Engineer: The target is a bacterial anti-sigma factor antagonist, and the site is a mostly helical surface. Our binder is an antibody Fv.

Target sequence: MFSMQLEPHGVVRLTGRLDASEADRAIDGLDAITGPVTLDCSNLEYISSAGLSVMLVTHRRLRAAGHALRLTNLQPRVRNVFTYAGLHRVLQIE

Starting design: VH: EVKLHQSGAELVNPGASVKISCKAPGYDFAVQLVEWVKQRPGHGLEWIGEILPLLDYKNYNEKFKDKATFTADTSSNTAYMQLSSLTSDDSAVYYCAKLAFLYWGQGTTVTVSS VL: DIELTQSPSSMYASLGERVTITCKASQDVGGFLNWFQQKPGKSPKTLIYHADDLKDGVPSRFSGSGSGQDYSLIISSLEFEDMGIYYCLQNRSTPLTFGGGTKLELK

Predicted structure:
Amino acid sequence: MFSMQLEPHGVVRLTGRLDASEADRAIDGLDAITGPVTLDCSNLEYISSAGLSVMLVTHRRLRAAGHALRLTNLQPRVRNVFTYAGLHRVLQIE
Amino acid sequence: EVKLHQSGAELVNPGASVKISCKAPGYDFAVQLVEWVKQRPGHGLEWIGEILPLLDYKNYNEKFKDKATFTADTSSNTAYMQLSSLTSDDSAVYYCAKLAFLYWGQGTTVTVSS
Amino acid sequence: DIELTQSPSSMYASLGERVTITCKASQDVGGFLNWFQQKPGKSPKTLIYHADDLKDGVPSRFSGSGSGQDYSLIISSLEFEDMGIYYCLQNRSTPLTFGGGTKLELK
């Protein structure tokens, strides 16, 4: 189960499991935000390669518009998925 | 054990080009950085650069930016490095690696004849 | 560029001996420091990632430690199969950089 809660000032709280079944909905939800985006990942428990694709295409879109994508509060297991892929050097992970 | 499979050894003339392939099994190919490394006796290991296939993101070590060109084909899970304008200094073993260097390819020996 | 200085550049050790190899970074690498072993004619084999995480299938006599700029690879009891060259690598920031290597030979 996966959910996104849009909060003020471009904060989006992610909860649950972001996998291929949720990827299109996640992209659509993030595309609604035209300014900088901060992802609060404190309740994100799992991310697949499709979920990584959501983060990367969102990063590319925002960067082209001069805005940052920030990922915050990643749980250790999920953070390892990003760092094993080398994405700590591509994405802004705090 | 996950293995990266590189193309075979190359014997090439000075001034020519060579294209080395690195096939990486797995559905997650497009979202993982592929790293390229050069090893020569007496010169240690040198990072050439990296490619993130999904974004066509490429980051070259400044030393190699005019020597190496990265491409990737997500349909075949294969990354490529082309080396151009070959000289004897380019004779080396070239490796690809993935997943924070947890997995290394077997290496591709390039020999530039004189 | 972050430079990695390995010490020693070479050493002799006896079977069963505890071996320590160090890697000093010119800047804080935040634990993004790997150790790998290379035997003649073979590709590198990663032993330790992220400073102290042992790769699955690597013998438990290998361990890593350190933080910031100072890292160590430890072999608790040297075995014959541990001969080879050991390298550190930082993957914190580009350009990624390697240590100069430590050649470990049987005494």

How do they meet?

Analyst: Numbering each chain sequentially, CDR-H1 and CDR-H2 cover a hydrophobic patch around target L56. VH E35 and E50 form salt bridges with target R89, while CDR-H3 and VL engage target T83, Y84 and H88. All structures and binding changes here are computed, not measured.

Engineer: What is the expected outcome of VH L33I, VH L52D and VL R92Y?

Analyst: Probably greatly diminished binding. Originally, VH L33 hydrogen-bonds to target A85 through the backbone, VL R92 grazes the target, and VH L52 rests against target L56, L87 and V90. Burying aspartate there could be costly, but this variant has no reliable pose to confirm that.

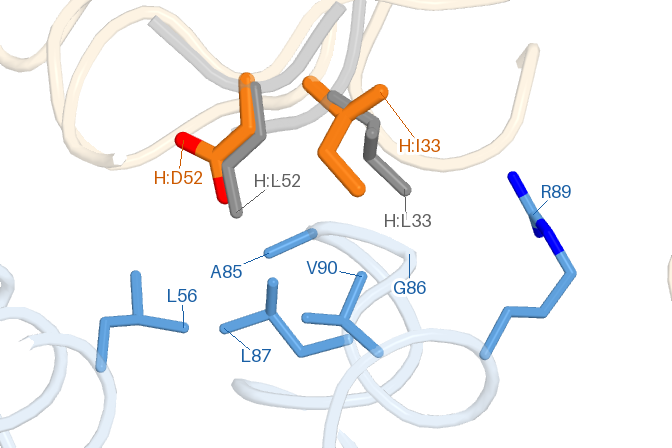
VH L33I and L52D overlaid on the earlier pose, with old side chains gray, new ones orange, and target residues, including L56, A85, L87 and V90, blue. The close-ups each come from a single predicted structure, whose polar contacts are dashed; the description keeps to bonds found in a majority of the models.

Engineer: Which direction does binding move with VH D28G, VH L55W and VL Y49K?

Analyst: Sharply downward, in the prediction. The tryptophan adds target H59 and V90, but VH L52 loses target V90 and VH L54 loses target S53. In the framework, VL K49 lacks the tyrosine's hydrogen bond to target Y84. VH position 28 stays marginal. Any of those losses could contribute.

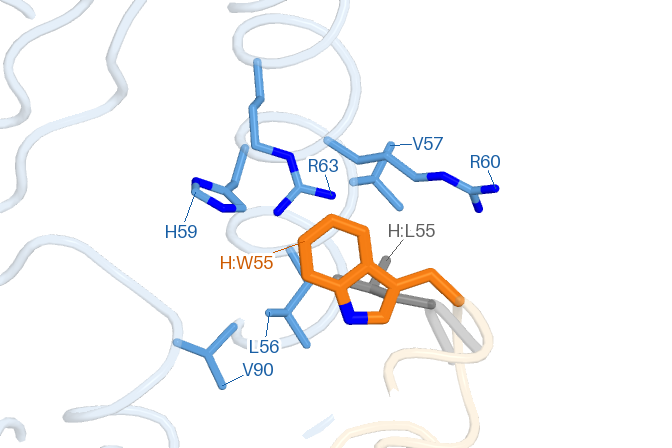
VH L55W beside target L56, H59, R60 and V90.

Engineer: Would dropping VH L55V mean missing a better binder?

Analyst: No, predicted binding declines. This CDR-H2 residue touches target L56 and R60 either way, and VH L33 even gains target V90, so the contacts don't explain it. Perhaps the shorter valine fills the space less snugly.

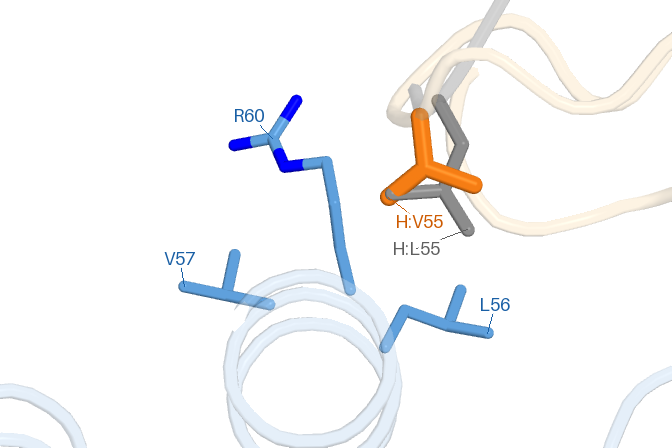
VH L55V with target L56, V57 and R60.

Engineer: Is VH A100S expected to keep, gain or lose binding?

Analyst: It is expected to gain, and becomes the running best. Serine keeps alanine's backbone hydrogen bond with target Y84, and its hydroxyl adds bonds to the backbone of target T83 and Y84. Satisfying those polar groups with little extra bulk plausibly anchors CDR-H3.

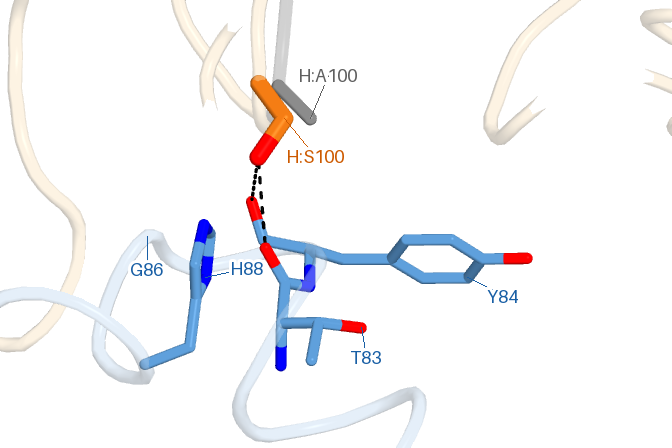
VH A100S with target T83, Y84, G86 and H88.

Engineer: Assess whether VH L55W, VL S93D and VL L96D together gain or lose affinity.

Analyst: They are predicted to lose heavily. VL D96 trades packing against target R89 for a salt bridge, VL D93 loses a faint contact there, and the tryptophan adds target H59. Despite some new packing elsewhere, VH L52 loses target V90 and VL Y49 loses its hydrogen bond to target Y84. The additions may not repay that disruption.

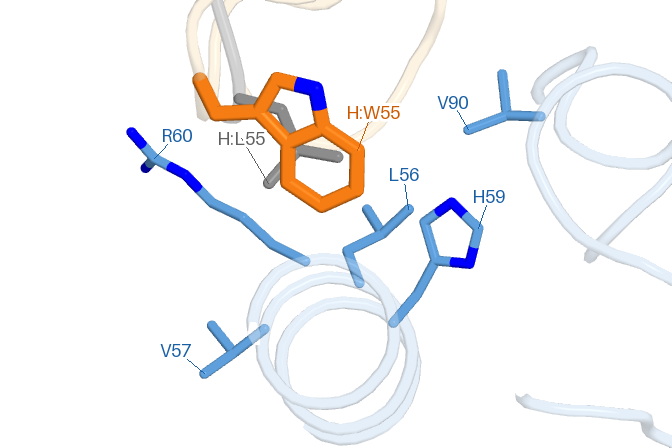
VH L55W among target L56, V57, H59 and R60.

Engineer: After VH L33M, VH L54F and VL S93E, does binding go down?

Analyst: No, modelled binding stays about level, and these are not carried forward. The phenylalanine keeps target S53 and L56, adding target V57 and a backbone hydrogen bond to target R60. The other two substitutions preserve their contacts, while VH Q32 loses target A85. Gains and losses may cancel.

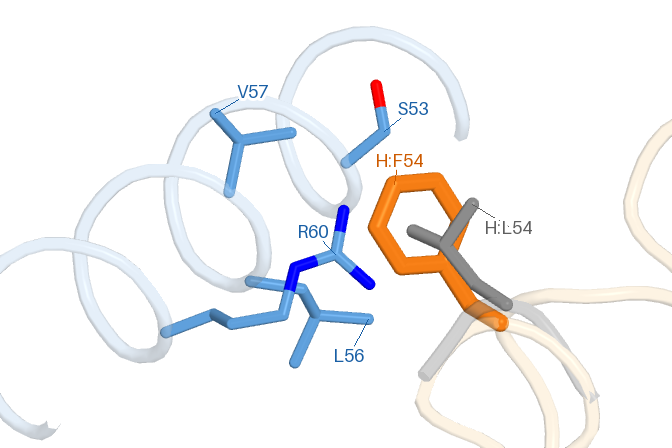
VH L54F with target S53, L56, V57 and R60.

Engineer: What outcome is expected from VH Y27K, L52F and L99V?

Analyst: Probably much weaker binding. VH K27 still skims target S49, and VH V99 still meets target Y84. VH F52 keeps target L56 and L87 but loses V90, suggesting a ring fits less well than leucine. VH S100 also loses its side-chain bond to target Y84, so the cause is not isolated.

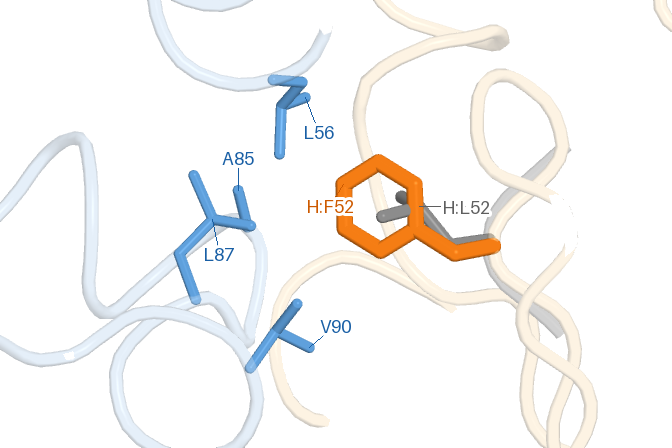
VH L52F with target L56, A85, L87 and V90.

Engineer: Which way does binding move with VH Y57E and L99K?

Analyst: Upward, as computed, so both join VH S100 in the running best. In CDR-H2, VH position 57 exchanges packing against target V90 for a salt bridge with target R63. VH K99 lies against target Y84 as leucine does, plausibly through its hydrocarbon stem. The charge pair is an appealing explanation, though neither substitution is tested alone.

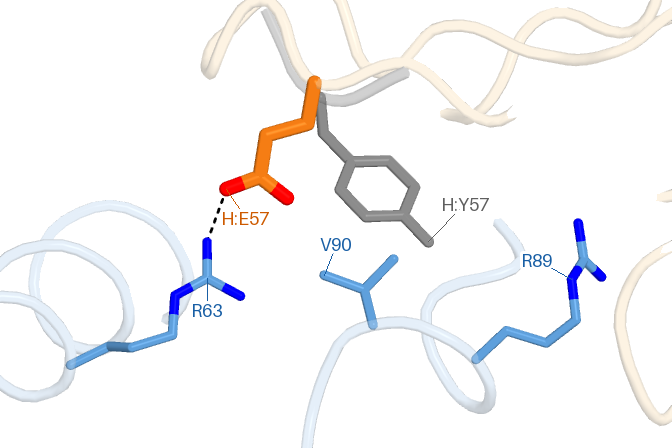
VH Y57E with target R63, R89 and V90.

Engineer: Would leaving out the variant with VH D28S, VH L52M and VL L96A forfeit a better binder?

Analyst: No, predicted binding falls steeply. The methionine holds target L56 but gives up L87 and V90, and the small VL A96 no longer rests against target R89. VH position 28 remains peripheral. Thinner packing in both places is the likely cost.

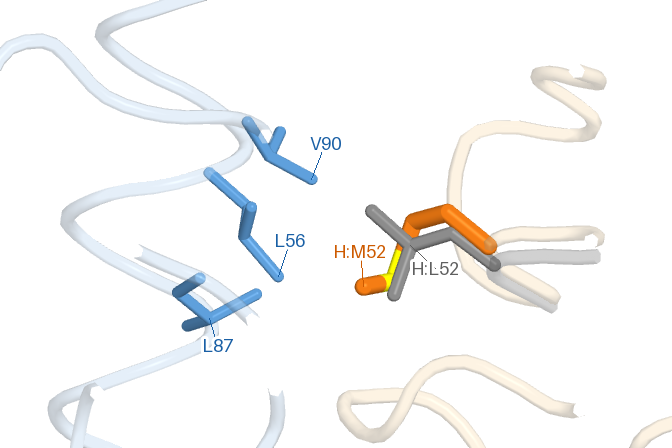
VH L52M with target L56, L87 and V90.

Engineer: Should VH L55P with VH L102F keep, gain or lose binding?

Analyst: It is predicted to lose binding. The proline retains target R60 but leaves target L56, and may also constrain the loop. VH position 102 touches target Y84 with either side chain. New contacts from VH L54 to target V57 and from VH E57 to target H59 apparently don't compensate.

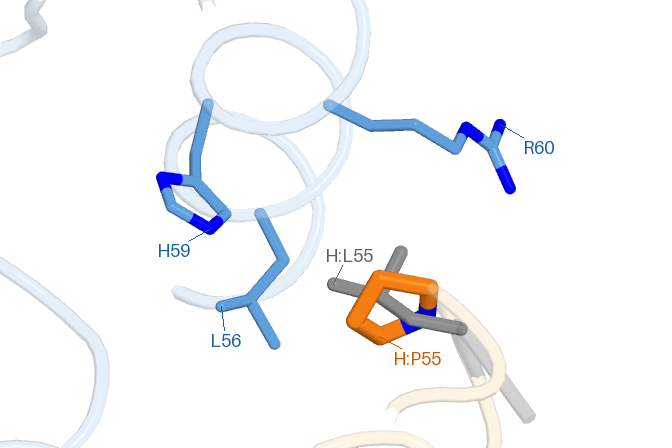
VH L55P with target L56, H59 and R60.

Engineer: Assess the effect of VH D28N, V31Y and L54W on affinity.

Analyst: A large loss is predicted. In CDR-H1, VH Y31 keeps target S49, L52 and S53 but loses valine's contact with target L56. VH W54 swaps target S53 for V57, and VH N28 still only brushes target S49. The bulkier rings may sit poorly against this helix.

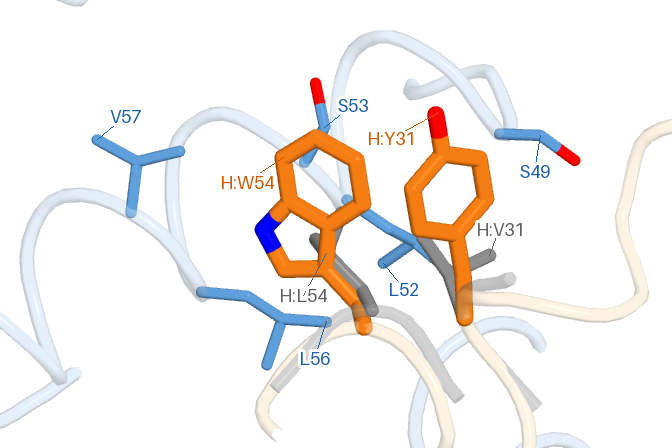
VH V31Y and L54W with target S49, L52, S53, L56 and V57.

Engineer: Does binding go down after VL S93K?

Analyst: No, it stays roughly level in the model, and the running best is unchanged. Serine and lysine both hardly reach target R89, which may be why charge at this CDR-L3 position matters little.

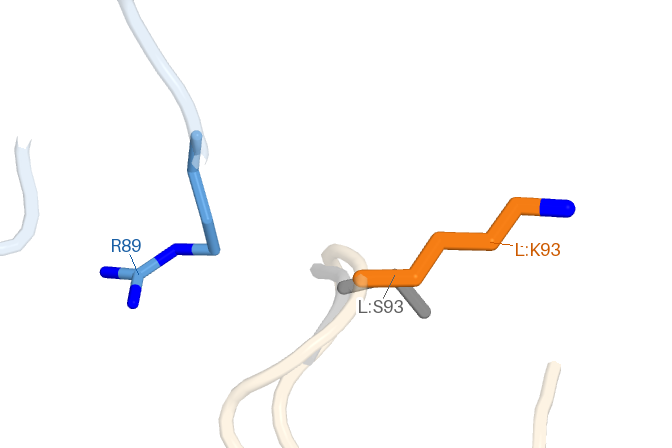
VL S93K near target R89.

Engineer: What is the expected outcome of VH Q32E, VH L33I and VL N91Y?

Analyst: Probably improved binding, and all three enter the running best. VL Y91 keeps the backbone hydrogen bonds to target H88 and R89 and adds packing against that histidine, which suits an aromatic ring. The VH substitutions preserve the contacts with target A85 and G86, while VH K99 slips away from target Y84. The tyrosine may drive the gain, but its share cannot be separated.

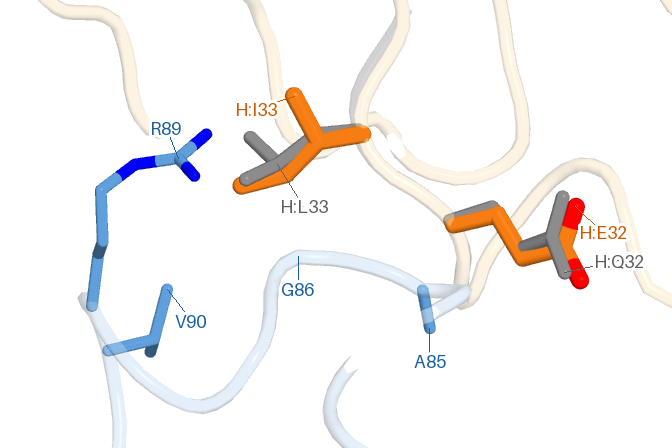
VH L33I and Q32E with target A85, G86, R89 and V90.

Engineer: In which direction does VH L102I move binding?

Analyst: Nowhere much; predicted binding stays flat, so leucine remains. Isoleucine reaches target Y84, whereas leucine has no stable contact in the running best. An added contact evidently need not bring a gain.

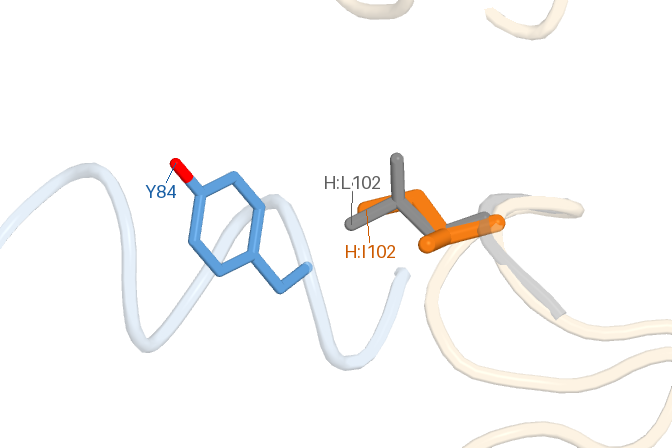
VH L102I beside target Y84.

Engineer: Would skipping VH K99F with VH S100F mean missing a better binder?

Analyst: No, predicted binding drops drastically. Beforehand, VH K99 only grazes target Y84, while VH S100 hydrogen-bonds to the backbone of target T83 and Y84. Phenylalanine lacks that hydroxyl, and the two rings may crowd CDR-H3, but without a dependable pose the new contacts are unknown.

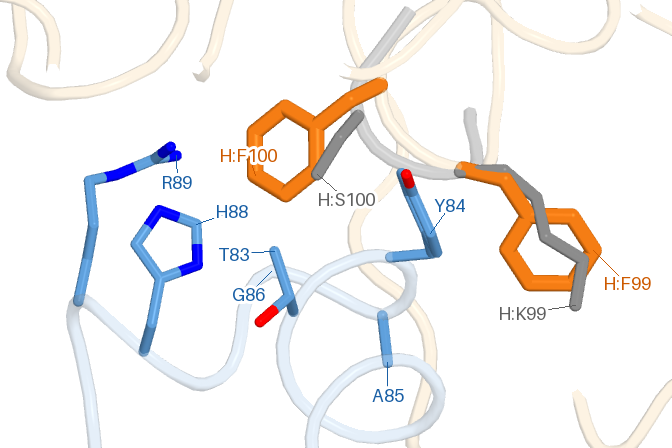
VH S100F and K99F with target T83, Y84, A85 and H88.

Engineer: Which design is best overall?

Analyst: The one carrying VH Q32E, L33I, Y57E, L99K and A100S with VL N91Y. It is predicted to bind far better than the start, with a confidently modelled interface.

Final design: VH: EVKLHQSGAELVNPGASVKISCKAPGYDFAVEIVEWVKQRPGHGLEWIGEILPLLDEKNYNEKFKDKATFTADTSSNTAYMQLSSLTSDDSAVYYCAKKSFLYWGQGTTVTVSS VL: DIELTQSPSSMYASLGERVTITCKASQDVGGFLNWFQQKPGKSPKTLIYHADDLKDGVPSRFSGSGSGQDYSLIISSLEFEDMGIYYCLQYRSTPLTFGGGTKLELK

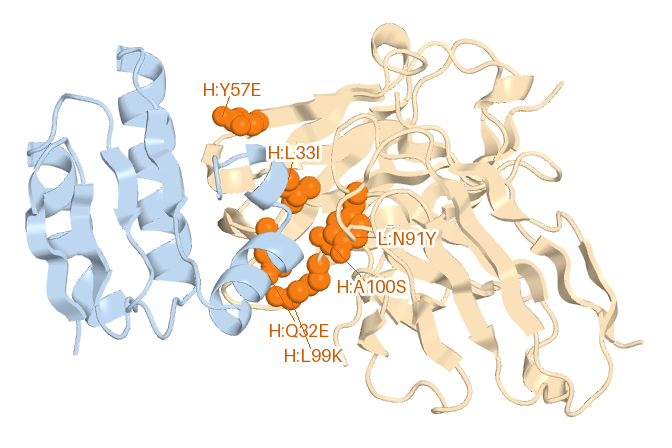
The final complex, with the target pale blue, the binder pale orange, and side chains that differ from the start as orange spheres.

Engineer: What does this target want from a binder?

Analyst: The predictions favor moderately sized aliphatic side chains over the patch around target L56: valine at VH 31 and leucine at VH 52, 54 and 55. Phenylalanine at VH 54 appears tolerable, but every variant altering VH 52 or 55 fares worse.

Around that core, they favor acids facing arginines, with VH E35 and E50 at target R89 and VH E57 at target R63. They also favor a small hydroxyl at VH 100 for the target backbone, tyrosines at VL 49 and 91 for target Y84 and H88, and leucine at VL 96 against target R89. VL F32 covers target T83 and H88, while VH 33 bonds through its backbone and accepts several hydrophobic side chains.

They argue against charge at VH 52, trimming VH L55 or VL L96, and large rings at VH 31, 55 or 100, although most of those warnings rest on combined substitutions.